The target is a DUF465 domain-containing protein from Alphaproteobacteria, and the sequence used here may represent a single domain of it. The site lies almost entirely on helices, where leucine and methionine side chains sit among acidic and basic ones.

Target sequence: MTRKSPDEKIMKPYLRKLMREHRNLNRLIDTSKSALAREDLKAMKRLRLRLKDKIVALQRHYYGRGLAG

The binder is a nanobody (VHH) of 124 residues, with the starting sequence: EVQLVESGGGLVQPGGSLRLSCAASGFILIDYVASWVRQAPGKGLEWIGRILNSLVIEYNPSLKSLVTISRDNSKNTLYLQMNSLRAEDTATYYCAKSDIRFGDPSDFGKLDYWGQGTTVTVSS

A model of the two together, with the target as the first chain:
């Protein structure tokens, strides 16, 4: 099995920070869902989607720059 | 169109209490991180607190004993309750929104939209 660099996918520090924030939001949703009102939970899931979209857009900029637009 | 309108400011005596309101329109307030920020005359911006949801509300440690943030989703309105007011609490109070911040609450550049502010004067 080829060893991969565990956390050194060629990422900018800002992108790494956003990915950590996404993981923290996932954890918060998972650990709070039984205590949160339904509308709070849905809003947090929408916020998570917006954060994921931002992460994906930045990944395309940093890793996909060699691709035709 | 997106609007945030603060209200409830005015003159209050030292030791008094005041509740500020921030009515949001053009977007659903619960979908965003909502913040209160103030600016005393001649001073810089000071973060007061922010609400992510009913369980996650963060406060500036120096103001935590004086303020309470709440939200009424049926009215799409954010509130700031202030108690034991002193002269140094004289400021213009703003509400603002952002997509998400688990990091630095004083990074005011991440706040997408700001209200016009409401002025609180604490004076005898």
């Amino acid at each position: 099995m080829t060893r991969k660099s565990p956390d050194e996918k060629i990422m900018k520090p800002y992108l790494r920070k956003l990915m950590r924030e996404h993981r923290n939001l996932n954890r918060l949703i998972d650990t709070s869902k039984s205590a949160l009102a339904r509308e709070d939970l849905k809003a947090m899931k929408r916020l998570r989607l917006r954060l994921k979209d931002k992460i994906v857009a930045l990944q395309r900029h940093y890793y996909g720059r060699g691709l035709a637009g | 169109e997106v609007q945030l309108v603060e209200s409830g400011g005015g003159l209050v005596q030292p030791g008094g209490s005041l509740r500020l309101s921030c009515a949001a329109s053009g977007f659903i307030l619960i979908d965003y991180v909502a913040s209160w920020v103030r600016q005393a005359p001649g001073k810089g911006l000071e973060w007061i607190g922010r609400i992510l949801n009913s369980l996650v509300i963060e406060y500036n440690p120096s103001l935590k004993s004086l303020v309470t943030i709440s939200r009424d989703n049926s009215k799409n309105t954010l509130y700031l309750q202030m108690n034991s007011l002193r002269a140094e609490d004289t400021a213009t109070y703003y509400c603002a929104k952002s997509d998400i911040r688990f990091g630095d609450p004083s990074d005011f550049g991440k706040l997408d939209y700001w209200g016009q502010g409401t002025t609180v004067t604490v004076s005898s």

All structures here are computed, and every statement about binding rests on a prediction of the interface, not on a measurement. Residues are numbered sequentially along each chain, not by an antibody scheme.

In the starting design, CDR1 places I30 against target E39, D40 and A43, while D31 and Y32 meet the basic patch formed by target R46 and R50. In CDR2, L52, N53, L55 and V56 together cover target L28, A35, L36, D40 and M44. In CDR3, D99 pairs with target R50, I100 touches target L51, and F102 lies across target E21, L25 and L28. The framework adds a salt bridge from R71 to target D40 and a hydrogen bond from N73 to target E39. Each mutant is made from, and compared with, the best design so far, called the parent.

The first mutant, N53L, alters a CDR2 asparagine that sits against target L36 and D40. It is predicted to bind far more weakly and is not kept. No reliable pose emerges, so the leucine's contacts are unknown. A bulkier, purely nonpolar side chain may be poorly suited to a place beside the carboxylate of target D40.

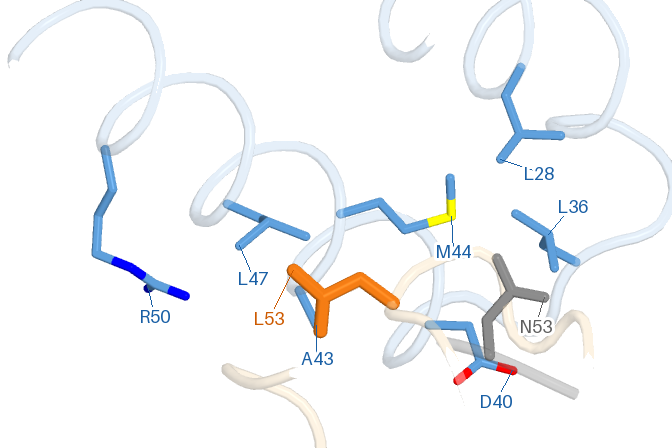
N53L laid onto the parent's pose near target L36, D40 and M44, with the old side chain in gray, the new one in orange and target residues in blue. Here and below, any dashes link polar atoms that lie close in one sampled model; some don't hold up in repeat predictions, and the text doesn't count them.

V56N replaces a CDR2 valine that touches target L28. The mutant is predicted to bind more tightly and becomes the parent. The asparagine rests against the same leucine, so the contacts do not explain the gain.

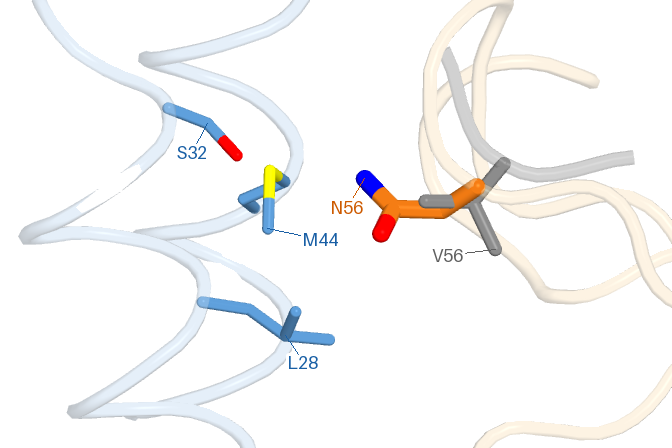
V56N with target L28, S32 and M44.

In CDR3, F102Y adds a hydroxyl to a ring that, in this parent, lies on target L25 and L28. Predicted binding is weaker, and the phenylalanine stays. The mutant cannot be placed on the target with confidence. One plausible cost is that the hydroxyl must shed water to approach leucine side chains, which offer it no hydrogen bond in return.

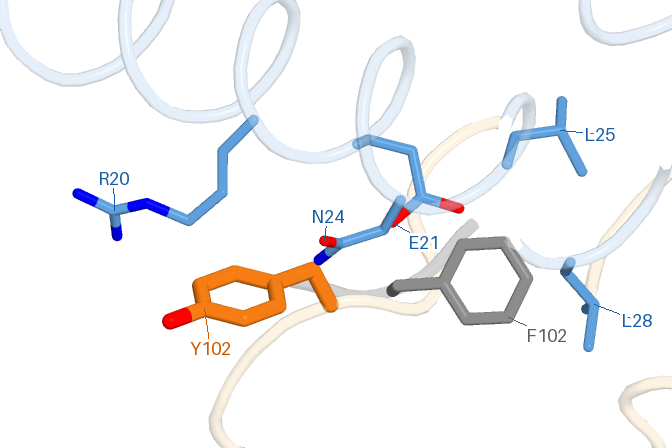
F102Y with target E21, N24, L25 and L28.

F102K exchanges the same ring, with its contacts to target L25 and L28, for a flexible chain ending in a positive charge. This mutant is predicted to bind far more weakly and is set aside. Its pose is also uncertain, but losing the ring and bringing a charge to a hydrophobic patch would reasonably cost more than adding a hydroxyl.

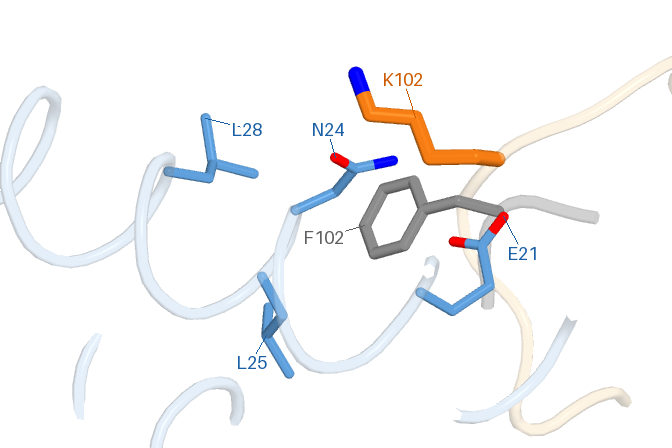
F102K with target E21, N24, L25 and L28.

N53V puts a β-branched side chain where the binder's asparagine meets target L36 and D40. The prediction is for much weaker binding, so the parent is unchanged. There is no dependable model of the new contacts. Valine is close to asparagine in size, which suggests that lost polarity or branching near the backbone matters here, apart from any effect of bulk.

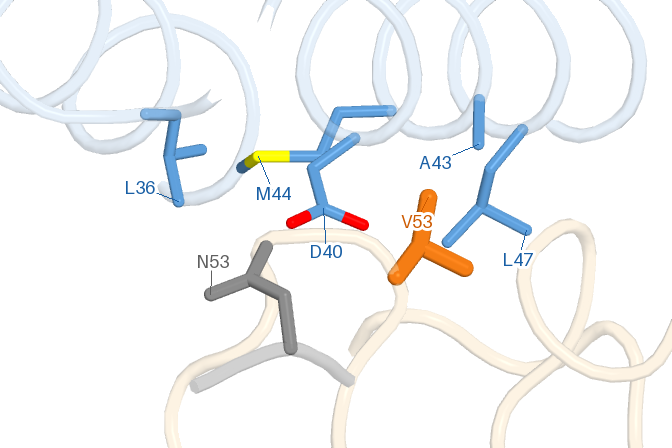
N53V laid onto the parent's pose, with target L36, D40 and M44.

N53H offers target L36 and D40 an imidazole ring in place of the amide that touches them. The mutant is predicted to bind far more weakly and is dropped. Again no trustworthy pose results. Histidine can form hydrogen bonds, so polarity alone appears insufficient, and the ring may be too large for the space.

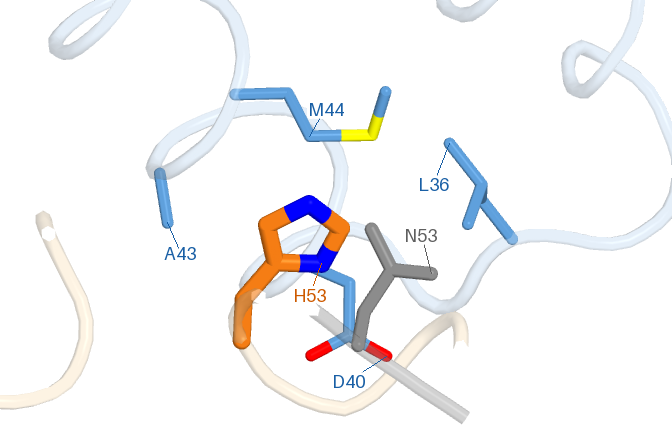
N53H with target L36, D40, A43 and M44.

G103S gives a side chain to a CDR3 glycine that only grazes target E21. Predicted binding is about the same, and the glycine is retained. The serine makes equally slight contact. Elsewhere, binder F102 gains a contact with target L18, while binder D99 loses its salt bridge to target R50, and these shifts may offset each other.

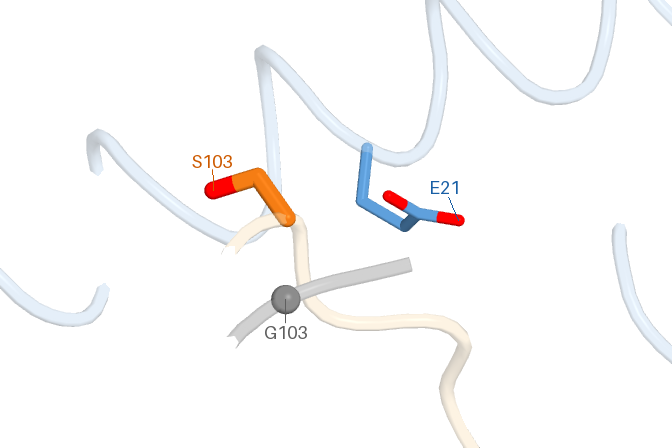
G103S with target E21.

In CDR1, D31N neutralizes an aspartate that forms a salt bridge with target R46 and a backbone hydrogen bond with target R50. This mutant is predicted to bind far more weakly than the parent and is not carried forward. It has no well-defined pose. Because asparagine nearly matches aspartate in shape, the likely cause is the loss of negative charge beside the target's arginines.

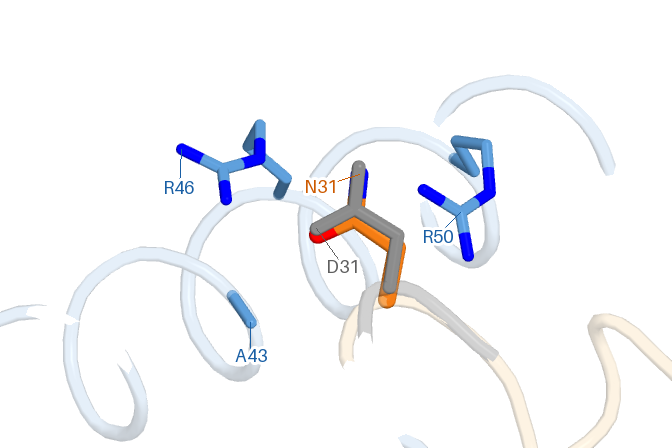
D31N laid onto the parent's pose, with target A43, R46 and R50.

L55G removes the CDR2 side chain that covers target A35 and L36. Computed binding weakens sharply, and the leucine remains. The complex cannot be modelled with confidence. Glycine presumably leaves the nonpolar patch uncovered, and it may also loosen the loop that carries binder N53.

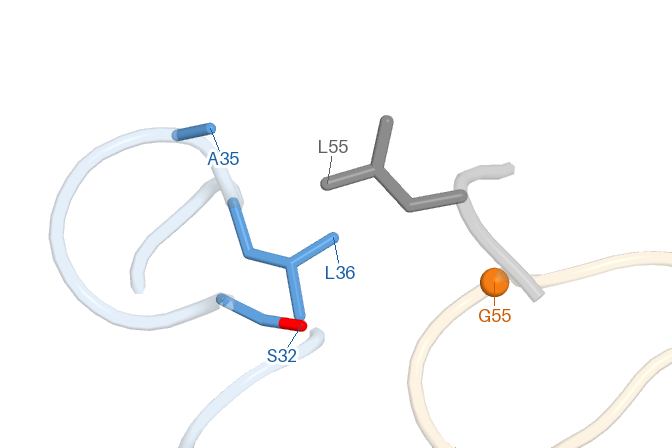
L55G laid onto the parent's pose, with target S32, A35 and L36.

R101V changes a CDR3 arginine that has only marginal contact with target E21. The mutant is predicted to bind far more tightly, and V56N+R101V becomes the parent. V101 makes a backbone hydrogen bond to target E21, as do binder F102 and G103 in this design. Valine's side chain cannot form such a bond, so its effect is probably indirect: a short, β-branched residue may favor a loop shape that presents the main chain to the glutamate. Removing a positive charge near a target rich in lysine and arginine may also help.

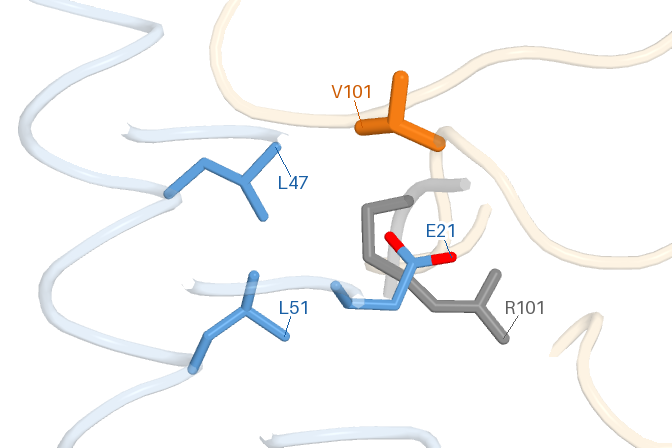
R101V with target E21, L47 and L51.

F102M replaces a phenylalanine that now contacts target E21, N24, L25 and L28, in addition to its backbone bond with E21. Weaker binding is predicted, and the substitution is not kept. Methionine preserves the backbone bond and the contact with target N24 but loses the rest of the packing, and a new hydrogen bond from binder N56 to target S32 does not make up the difference. Taken with the tyrosine and lysine mutants, this suggests that the patch prefers a broad, wholly nonpolar ring.

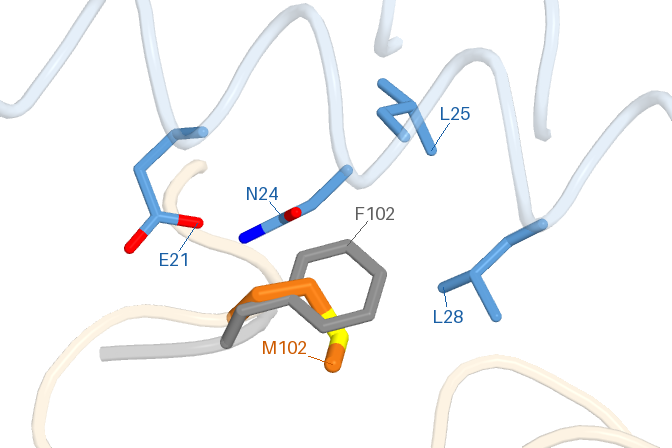
F102M with target E21, N24, L25 and L28.

V33L enlarges a CDR1 residue that has no persistent contact with the target. The mutant is predicted to bind about as tightly as the parent, which stays in place. The leucine does not engage the target either. The backbone bond from binder G103 to target E21 disappears, with little apparent cost.

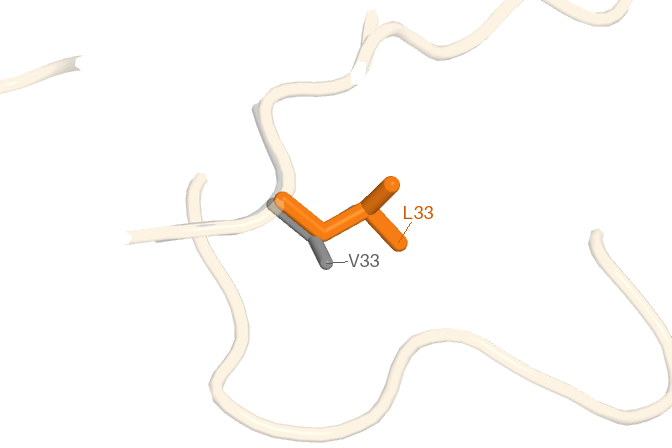
V33L, with no target residue close enough to be drawn.

P105Y replaces a CDR3 proline that likewise lacks a stable partner on the target. Predicted binding is essentially unchanged, so the proline is kept. The tyrosine finds no lasting contact, and binder G103 again loses its bond to target E21. Extra aromatic surface seems to add nothing where it has nothing to rest on.

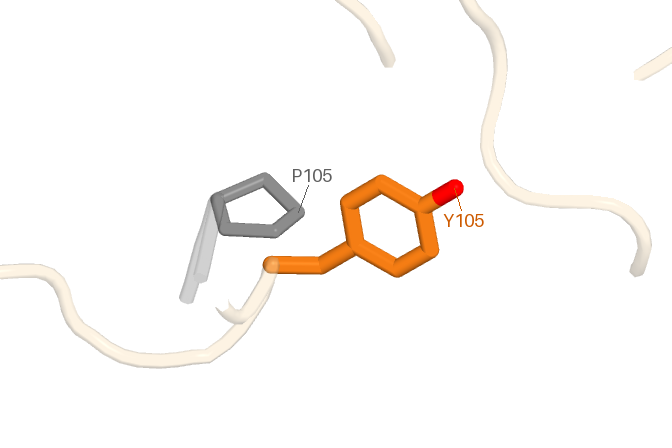
P105Y, with no target residue near enough to be shown.

L55M exchanges the branched CDR2 leucine on target A35 and L36 for an unbranched hydrophobic residue of similar volume. This mutant is predicted to bind much more weakly and is discarded. Methionine still touches target L36 but no longer A35. Together with the glycine result, this points to a need for leucine's particular shape, although so small a change in contacts may not account for the whole loss.

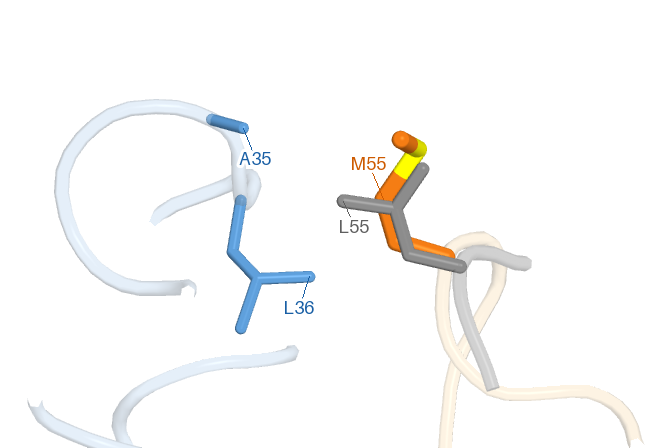
L55M with target A35 and L36.

N56W installs a large indole at the CDR2 position that touches target L28. There is no appreciable change in predicted binding, and the asparagine stays. Tryptophan contacts the same leucine, while the bond between binder G103 and target E21 is lost. The position evidently has room for very different side chains, so neither small size nor an amide readily explains the earlier advantage of asparagine over valine.

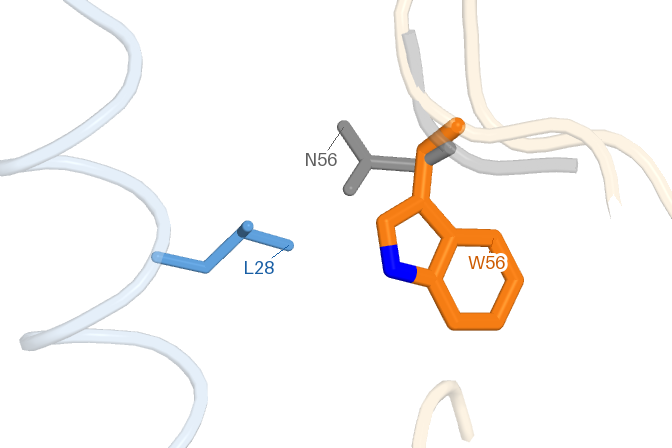
N56W with target L28.

D31E lengthens the CDR1 aspartate that lies against target R46, forms a salt bridge with it and makes a backbone hydrogen bond with target R50. The mutant is predicted to bind comparably and does not displace the parent. Glutamate retains all these interactions and adds a contact with target A43, though binder G103 loses its bond to target E21. Set beside D31N, this suggests that charge matters more than length at this position.

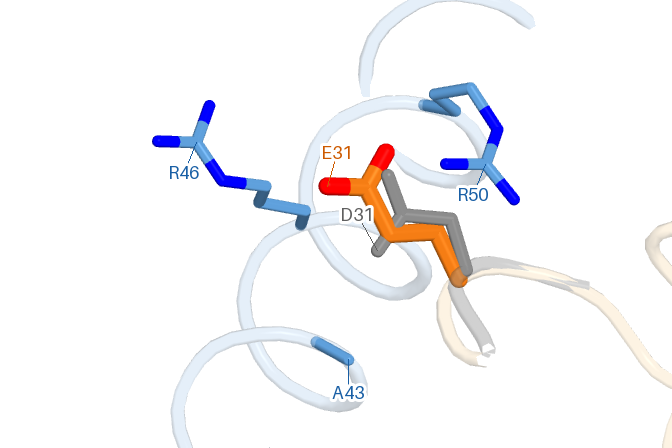
D31E with target A43, R46 and R50.

K110D reverses the charge of a CDR3 lysine that rests on target Y14 and lies close to target K17. Tighter binding is predicted, and the substitution is carried into the parent. The aspartate gives up the tyrosine contact and forms a salt bridge with target K17. The gain most likely comes from turning a repulsion between like charges into an attraction.

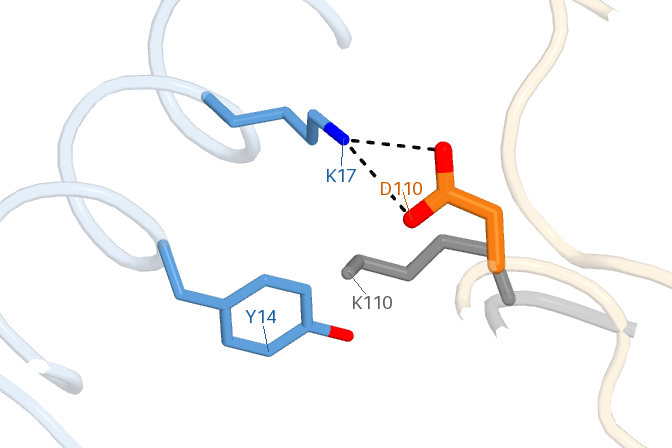
K110D with target Y14 and K17.

N53S shortens the CDR2 side chain that contacts target L36 and D40. This mutant is predicted to bind about as tightly as the parent, and the asparagine is retained. Serine keeps the contact with target D40 but not L36, while binder I30 comes against target D40 and binder S54 gains a hydrogen bond to it. Given the results for leucine, valine and histidine in earlier parents, the position appears to need a residue that is both small and polar.

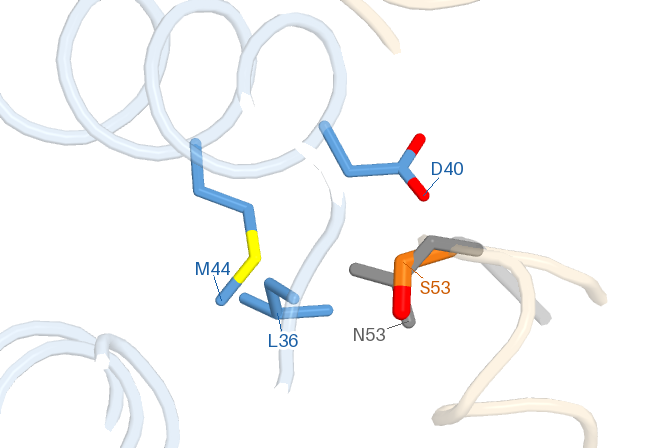
N53S with target L36, D40 and M44.

The best design of the series is V56N+R101V+K110D, which is predicted to bind far more tightly than the starting design and has a confidently modelled interface. Its sequence is: EVQLVESGGGLVQPGGSLRLSCAASGFILIDYVASWVRQAPGKGLEWIGRILNSLNIEYNPSLKSLVTISRDNSKNTLYLQMNSLRAEDTATYYCAKSDIVFGDPSDFGDLDYWGQGTTVTVSS

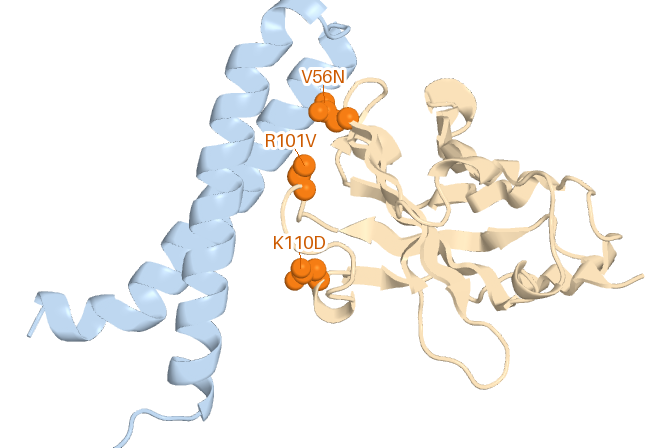
The whole final complex, with the target in pale blue, the binder in pale orange and the side chains of V56N+R101V+K110D as orange spheres.

Overall, the predictions favor a binder that meets this target's basic residues with acidic ones. In the best design, binder D31 pairs with target R46, binder D99 with target R50 and K54, and binder D107 and D110 with target K17, while framework R71 answers the target's acidic D40. The hydrophobic contacts are selective about shape, with phenylalanine preferred at binder position 102, over target L25 and L28, and leucine at position 55, over target A35 and L36. Valine is strongly favored over arginine at position 101, where the CDR3 backbone bonds to target E21. Position 53 is best kept as asparagine or serine, position 31 accepts either acidic residue, and position 56 accepts asparagine or tryptophan. The substitutions tried at positions 33, 103 and 105 make little difference.

On the binder, the predictions argue against neutralizing position 31, putting a nonpolar or bulky residue at 53, keeping valine at 56, or leaving a positive charge at 101 or 110. They also disfavor every replacement tried for L55 and F102, including seemingly conservative ones such as L55M and F102Y.